# Recognition of a HicB-like antitoxin by a helical minibinder

The surface covered by the binder combines the edge of a sheet, its neighboring loops and the face of a helix on which nonpolar side chains lie among acidic ones. It belongs to a HicB-like antitoxin domain-containing protein from Lactobacillales. None of the 79-residue binders described here has been made or assayed, so all structures and binding effects are predictions.

Target sequence: MLFYLAVFTQGERYITVTFPDIPSAITQGKTQEEALEMAQEVLGFALEDYEKYPKASDIVELQKQHPESTIAVIGIDMAAYNRRYHSKKAPNPFD

Starting binder: QKYKFLGKIAFDEMKPFMEKKGVSEEKLKAFEKEIDEAVAEGLEPKAQLMILLQLARSVGLGDEARKVMRKYYDLAKKQ

In silico complex, binder last:
Amino acid sequence: MLFYLAVFTQGERYITVTFPDIPSAITQGKTQEEALEMAQEVLGFALEDYEKYPKASDIVELQKQHPESTIAVIGIDMAAYNRRYHSKKAPNPFD
Amino acid sequence: QKYKFLGKIAFDEMKPFMEKKGVSEEKLKAFEKEIDEAVAEGLEPKAQLMILLQLARSVGLGDEARKVMRKYYDLAKKQ
Repeated sequence: MLFYLAVFTQGERYITVTFPDIPSAITQGKTQEEALEMAQEVLGFALEDYEKYPKASDIVELQKQHPESTIAVIGIDMAAYNRRYHSKKAPNPFD
Repeated sequence: QKYKFLGKIAFDEMKPFMEKKGVSEEKLKAFEKEIDEAVAEGLEPKAQLMILLQLARSVGLGDEARKVMRKYYDLAKKQ
């Protein structure tokens, strides 16, 4: 399991989700629940580009930089993610 | 900038796949409207692609959408 901090910022129409340690991971949701779901999806998608995963920031330091935003810990199992989306063979018990 | 419509460009590439899958014209119009609204609000191009992924996954085209997204995501990343 990998864990990265996500910054949730309320806009007019969308809650914007950014990952300070993963600049390419940007998404949104119209509700808090949708934003959380999309945050996990984009985290996996963005981490595909890394041979070595970025270090996670400290939450205390990050909260000081974003005093008006909500910060949540987003977890991902990249091994499970990769089996789901990047298997070169279909899941098949006989392969 | 040329990437401010990235979600729309990617949607237009996905539309034939959705049509072949049998997605109704009504649902296609609703999907296009959601992408158009995200573009009009000035959402980041990568966020527009994430909306497209969500929509395509809802109709069973998640794998195709991820391939299209990877192509345009890599283009946006080089900027």

Each candidate is built from and compared with the reference, the best design up to that point.

## 1. M50K

With M50K, computed binding falls sharply. The binder's Met50, in helix 3, lies against the target's Thr27, Met38, Glu41 and Val42, where strand meets helix. The lysine variant cannot be placed reliably on the target. A likely reason is that this largely nonpolar site accommodates a charged amine poorly, even with a glutamate nearby.

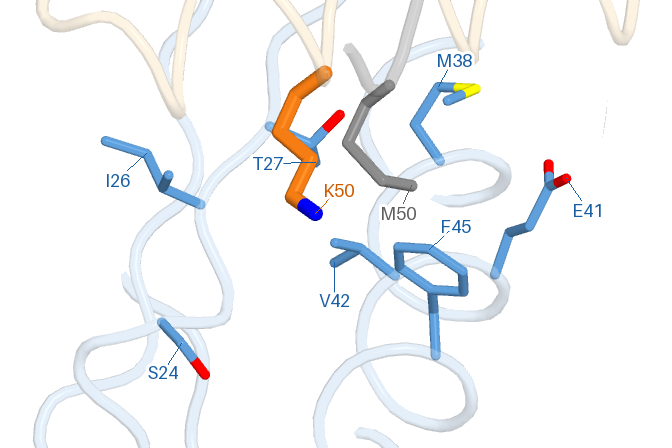
M50K near the target's Thr27, Met38, Glu41 and Val42, with the old side chain gray, the new one orange and target residues blue. Only one of the repeated predictions is pictured each time, with dashes for its possible hydrogen bonds; the text follows the consensus of the predictions, so the two can differ.

## 2. R57K

R57K leaves computed binding about where it was. The binder's Arg57, in helix 3, forms a salt bridge with the target's Glu41, and lysine does the same. Either positive group appears adequate, and the reference keeps arginine.

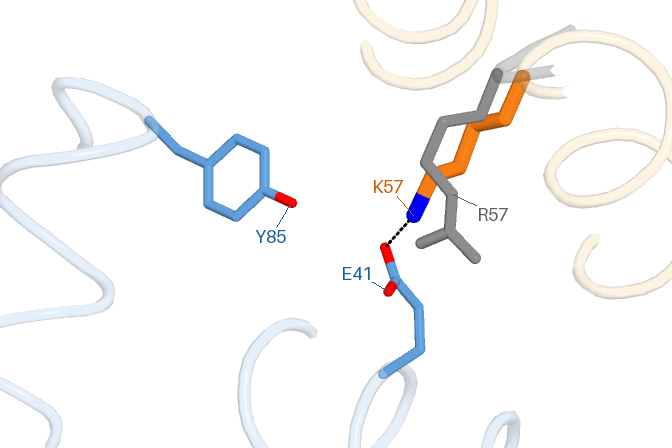
R57K beside the target's Glu41 and Tyr85.

## 3. R70T

Computed binding goes down with R70T. From helix 4, the binder's Arg70 rests against the target's Phe45, hydrogen-bonds to its backbone and pairs with Glu48 and Asp49. The model finds no dependable arrangement for the mutant complex. Threonine, short and uncharged, presumably cannot replace those interactions.

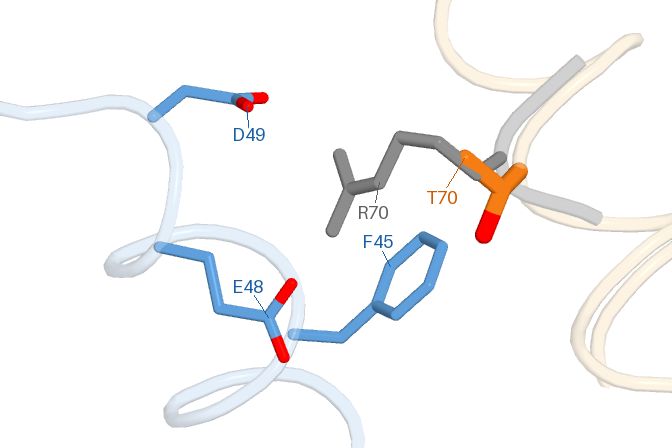
R70T with the target's Phe45, Glu48 and Asp49.

## 4. R57Q + R70Q

The pair R57Q + R70Q lowers computed binding. Glutamine can donate hydrogen bonds, but it lacks the charge with which the binder's arginines engage the target's Glu41, Glu48 and Asp49. The binder's placement becomes uncertain. Lost charge pairing is a plausible cause, though the two mutations cannot be judged separately.

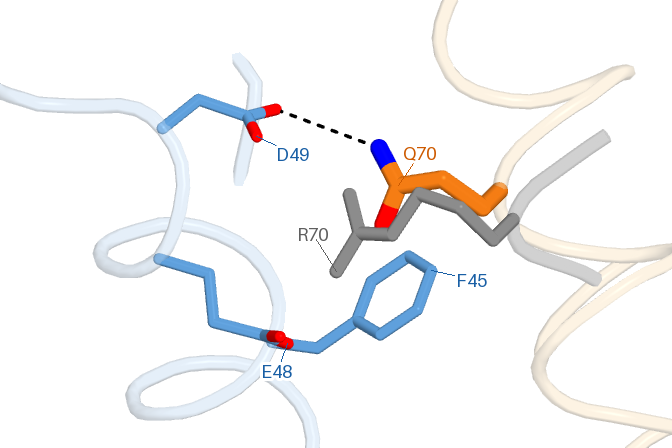
R70Q with the target's Phe45, Glu48 and Asp49.

## 5. D74S

D74S makes no appreciable difference to computed binding. The binder's Asp74, in helix 4, sits close to the like charge of the target's Asp49, and serine replaces that encounter with a hydrogen bond.

The binder also shifts, bringing its Tyr3, Leu6 and Ile9 against the target's Phe94. Its Arg66 loses bonds to the target's Glu48 and Tyr81, and its Arg70 lets go of the Phe45 backbone. Gains and losses may cancel, and the mutation is not retained.

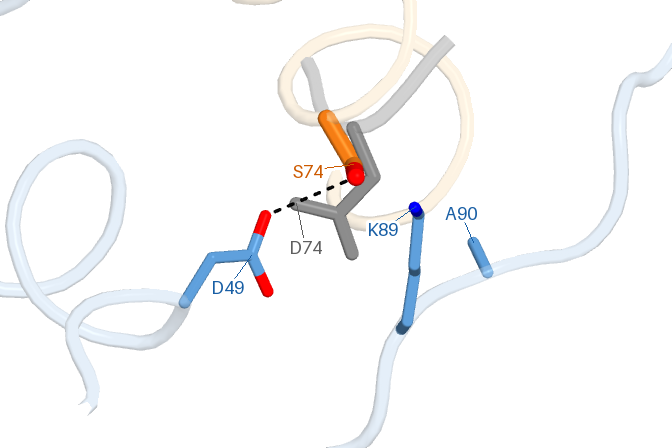
D74S near the target's Asp49, Lys89 and Ala90, with the old binder superimposed on the new pose.

## 6. E34S + M69E

A large drop in computed binding follows E34S + M69E. The binder's Glu34, in helix 2, only grazes the target's Lys30, whereas its Met69, in helix 4, lies against the target's Phe45. No reliable complex emerges. Placing a carboxylate beside an aromatic ring on an acidic helix is the more obvious suspect, but neither mutation is examined alone.

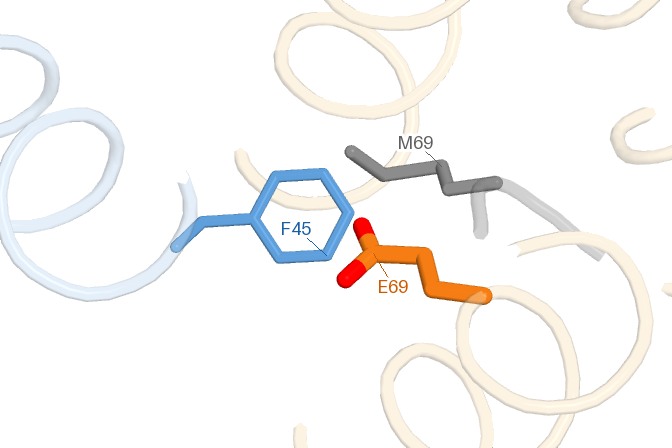
M69E beside the target's Phe45.

## 7. Q54K

Computed binding holds steady with Q54K. The binder's Gln54, in helix 3, hydrogen-bonds to the target's Glu34 and touches Met38. Lysine makes a salt bridge to that glutamate but gives up the methionine contact, apparently an even exchange. Glutamine stays.

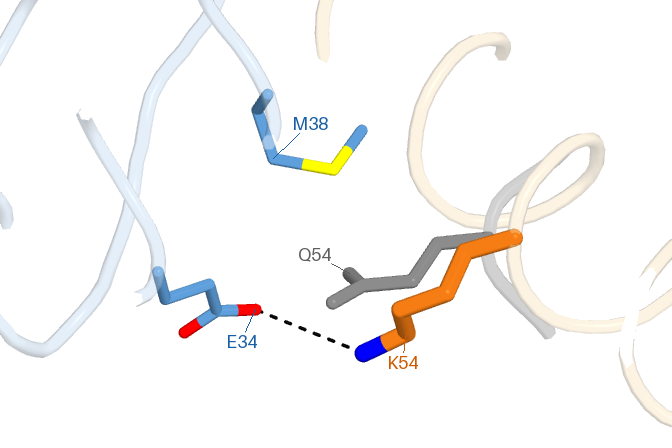
Q54K with the target's Glu34 and Met38.

## 8. R66V

R66V brings computed binding down. The binder's Arg66, in helix 4, bridges to the target's Glu41 and Glu48, lies against Phe45, Tyr81 and Tyr85, and hydrogen-bonds to Tyr81. With valine, the model cannot settle on a binding mode. A small branched side chain probably has neither the reach nor the polarity for this acidic, aromatic patch.

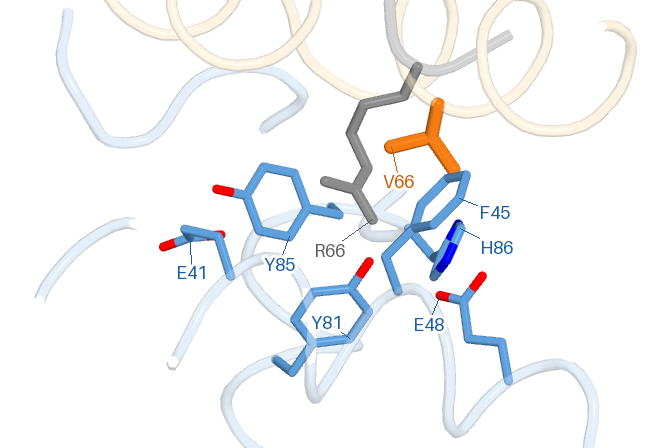
R66V among the target's Glu41, Phe45, Glu48, Tyr81, Tyr85 and His86.

## 9. L53H

For L53H, computed binding is essentially unchanged. The binder's Leu53, in helix 3, rests on the target's Glu41, which histidine only brushes. The binder's Arg66 also loses its salt bridge to that residue. These losses seem to cost little, and the reference keeps leucine.

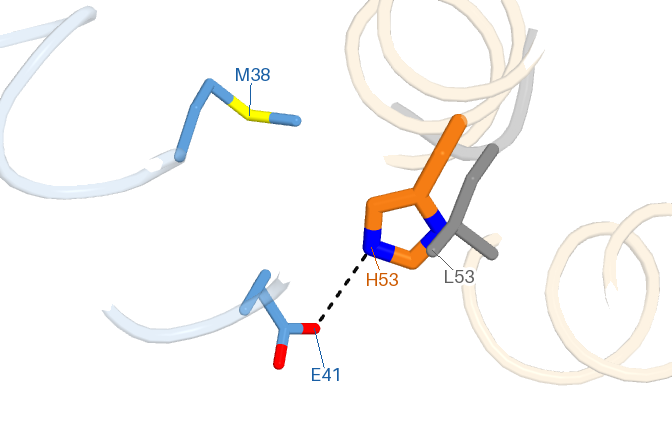
L53H near the target's Met38 and Glu41.

## 10. L53F

With L53F, computed binding rises sharply. Phenylalanine preserves leucine's contact with the target's Glu41 and also reaches Tyr85. The salt bridge from the binder's Arg66 to the target's Glu41 disappears, as it does with histidine, so that loss does not distinguish the outcomes. The benefit probably comes from a larger nonpolar ring that covers this surface better than leucine or the smaller, more polar imidazole. This candidate becomes the reference.

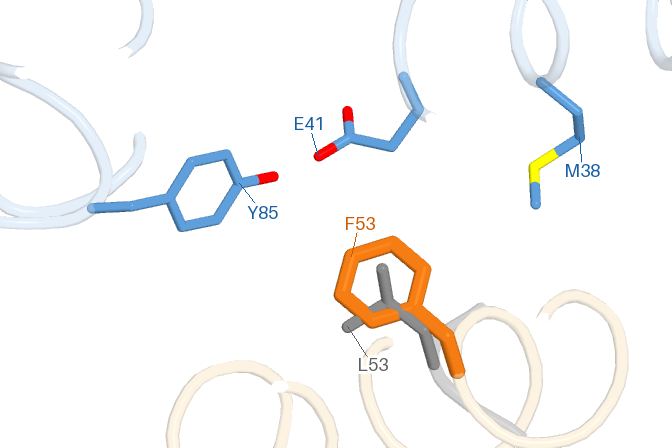
L53F with the target's Met38, Glu41 and Tyr85.

## 11. M50L

M50L sends computed binding steeply down. The binder's Met50 nestles among the target's Thr27, Met38, Glu41 and Val42, and with leucine there the complex is no longer modelled with confidence. Since both lysine and leucine fare badly, the site seems to select for shape as well as nonpolar character. Methionine's slender, flexible chain may fit where a branched one cannot.

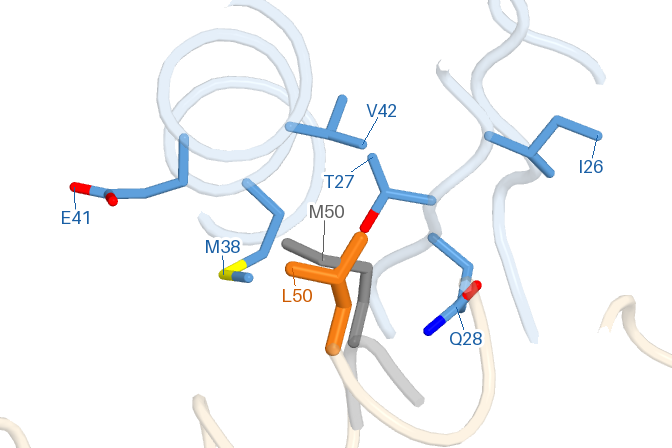
M50L among the target's Ile26, Thr27, Gln28, Met38, Glu41 and Val42.

## 12. E44P

Computed binding goes up with E44P. Binder position 44 lies in the loop before helix 3 and touches the target's Ile26 as either glutamate or proline, so the contacts alone do not explain the gain. Proline may stiffen the loop, and it removes a charge next to a nonpolar side chain. The mutation is carried forward.

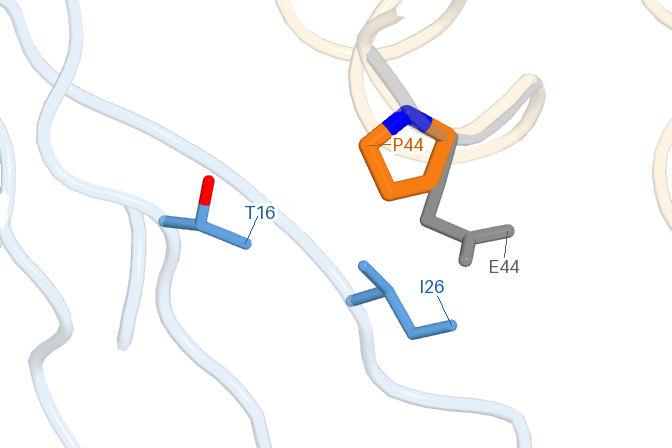
E44P beside the target's Thr16 and Ile26.

## 13. K46E

K46E raises computed binding. In the reference, the binder's Lys46, early in helix 3, touches the target's Ser24 and Ile26, while glutamate keeps only the Ile26 contact. The interface offers no clear explanation. A negative charge near the start of a helix can stabilize it, which is one possibility. The candidate becomes the reference.

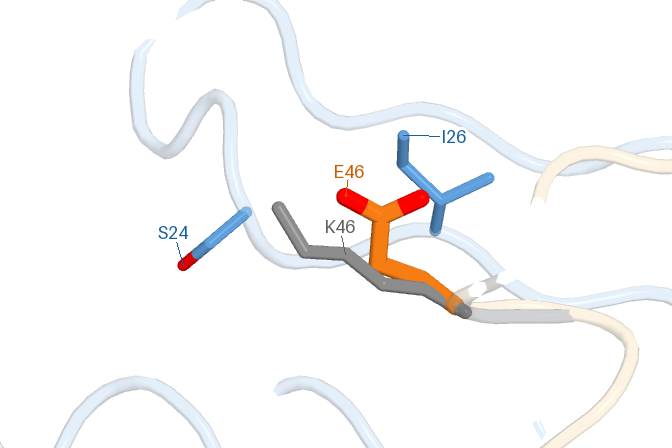
K46E with the target's Ser24 and Ile26.

## 14. E46M + I51L

Together, E46M + I51L move computed binding up. The binder's Met46 keeps the contact with the target's Ile26 and extends to Val42 and Phe45, a nonpolar patch well suited to methionine. Its Leu51, also in helix 3, meets the target's Gln28 as isoleucine did.

In helix 2, the binder's Glu34 gains a backbone hydrogen bond with the target's Tyr14, and its Ala38 settles against that tyrosine. Its Glu41 bonds to the backbone of the target's Glu12, while its Tyr73 loses a bond to the backbone of the target's Ser24. Broader nonpolar contact may contribute, but the gain belongs to the pair, and both mutations are kept.

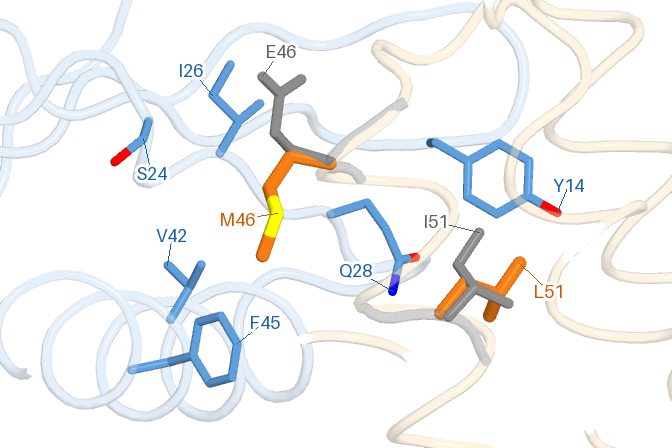
E46M + I51L with the target's Tyr14, Ser24, Ile26, Gln28, Val42 and Phe45.

## 15. A38E

Computed binding declines with A38E. The binder's Ala38 sits against the target's Tyr14, whereas glutamate hydrogen-bonds to Gln28 instead. Helix 3 picks up contacts with the target's Ser24 and Gln28, but the binder's Glu34 and Glu41 lose their hydrogen bonds to the target's Tyr14 and Glu12. The longer, charged side chain seems to disturb the close fit of helix 2 against this loop. Alanine stays.

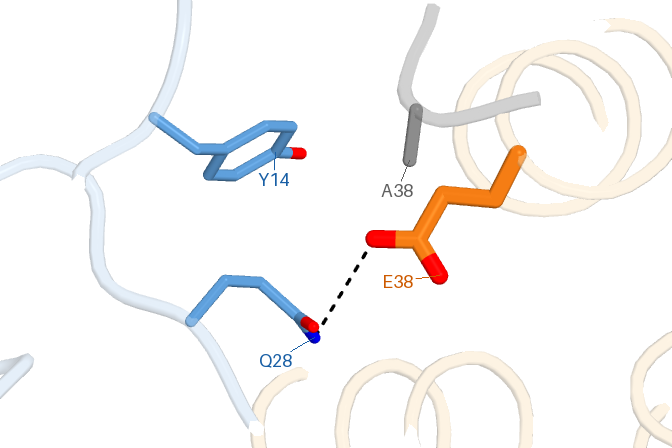
A38E near the target's Tyr14 and Gln28.

## 16. F53K + M69Y

F53K + M69Y reduces computed binding. In the reference, the binder's Phe53 covers the target's Met38 and Glu41. Lysine instead forms a salt bridge with that glutamate and touches Phe94, while the binder's Tyr69 meets the target's Phe45 as methionine did.

Some peripheral contacts appear, but the binder's Met46 leaves the target's Phe45, its Ala47 leaves Ile26, and its Arg57 loses a bridge to the target's Glu37. Loss of the ring at position 53 would fit the earlier results, although the tyrosine may share responsibility. Neither mutation is kept.

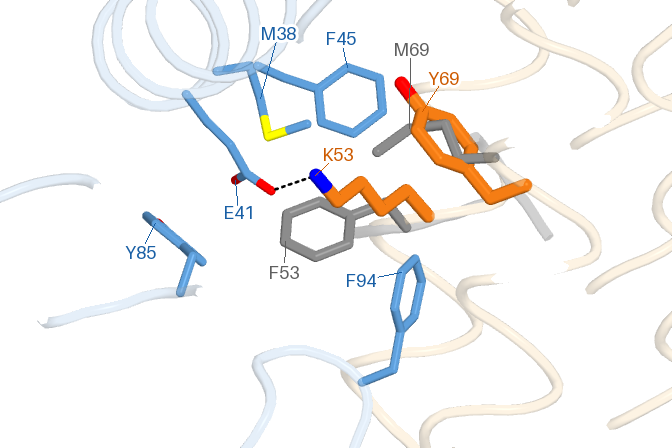
F53K + M69Y with the target's Met38, Glu41, Phe45, Tyr85 and Phe94.

## 17. L43W

With L43W, computed binding goes down. Both leucine and tryptophan at this binder loop position contact the target's Tyr14 and Gln28. The binder's Glu34 trades its backbone hydrogen bond with Tyr14 for a different one, and helix 3 gains contacts. However, its Ala38 leaves that tyrosine and its Glu41 releases the backbone of the target's Glu12. As with A38E, added bulk appears to unsettle helix 2, and the reference stands.

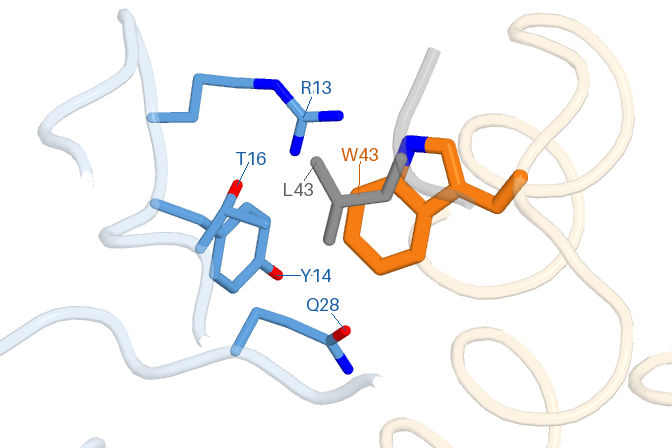
L43W with the target's Arg13, Tyr14, Thr16 and Gln28.

## What the target wants from a binder

The best design is candidate 14, which differs from the start by E44P + K46M + I51L + L53F. Its computed binding is far higher, and its interface is modelled with confidence.

Final binder: QKYKFLGKIAFDEMKPFMEKKGVSEEKLKAFEKEIDEAVAEGLPPMAQLMLLFQLARSVGLGDEARKVMRKYYDLAKKQ

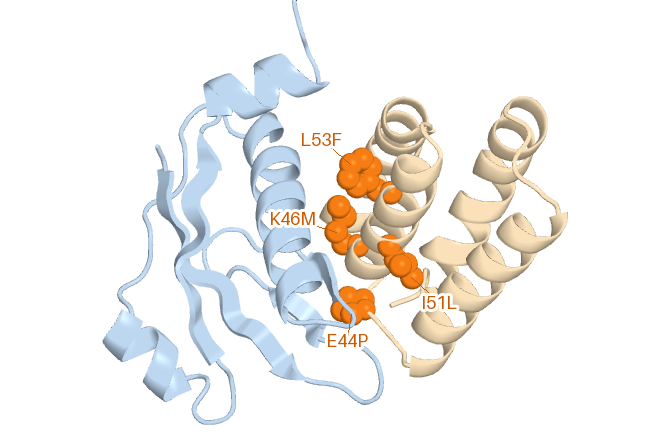
The whole final complex, with the target pale blue, the binder pale orange and side chains that differ from the start as orange spheres.

The predictions favor a nonpolar center on binder helix 3, with unbranched methionine at position 50 and phenylalanine at 53, both over the target's Met38 and Glu41. Proline suits binder position 44, and Met46, introduced together with Leu51, spans the target's Ile26, Val42 and Phe45.

Around this center, they favor long, positive side chains facing the acidic helix. The binder's Arg66 and Arg70 engage the target's Glu48, Asp49 and nearby aromatic rings, while arginine or lysine serves at 57. Methionine remains the best-supported choice at binder position 69, beside the target's Phe45, although its alternatives appear only in double mutants.

Near the target's Tyr14, the modelled fit prefers the compact Ala38 and Leu43 of the binder. The changes to avoid are added bulk there, lysine or leucine at position 50, and short, neutral replacements for Arg66 or Arg70. A new salt bridge or hydrogen bond does not by itself ensure higher computed binding.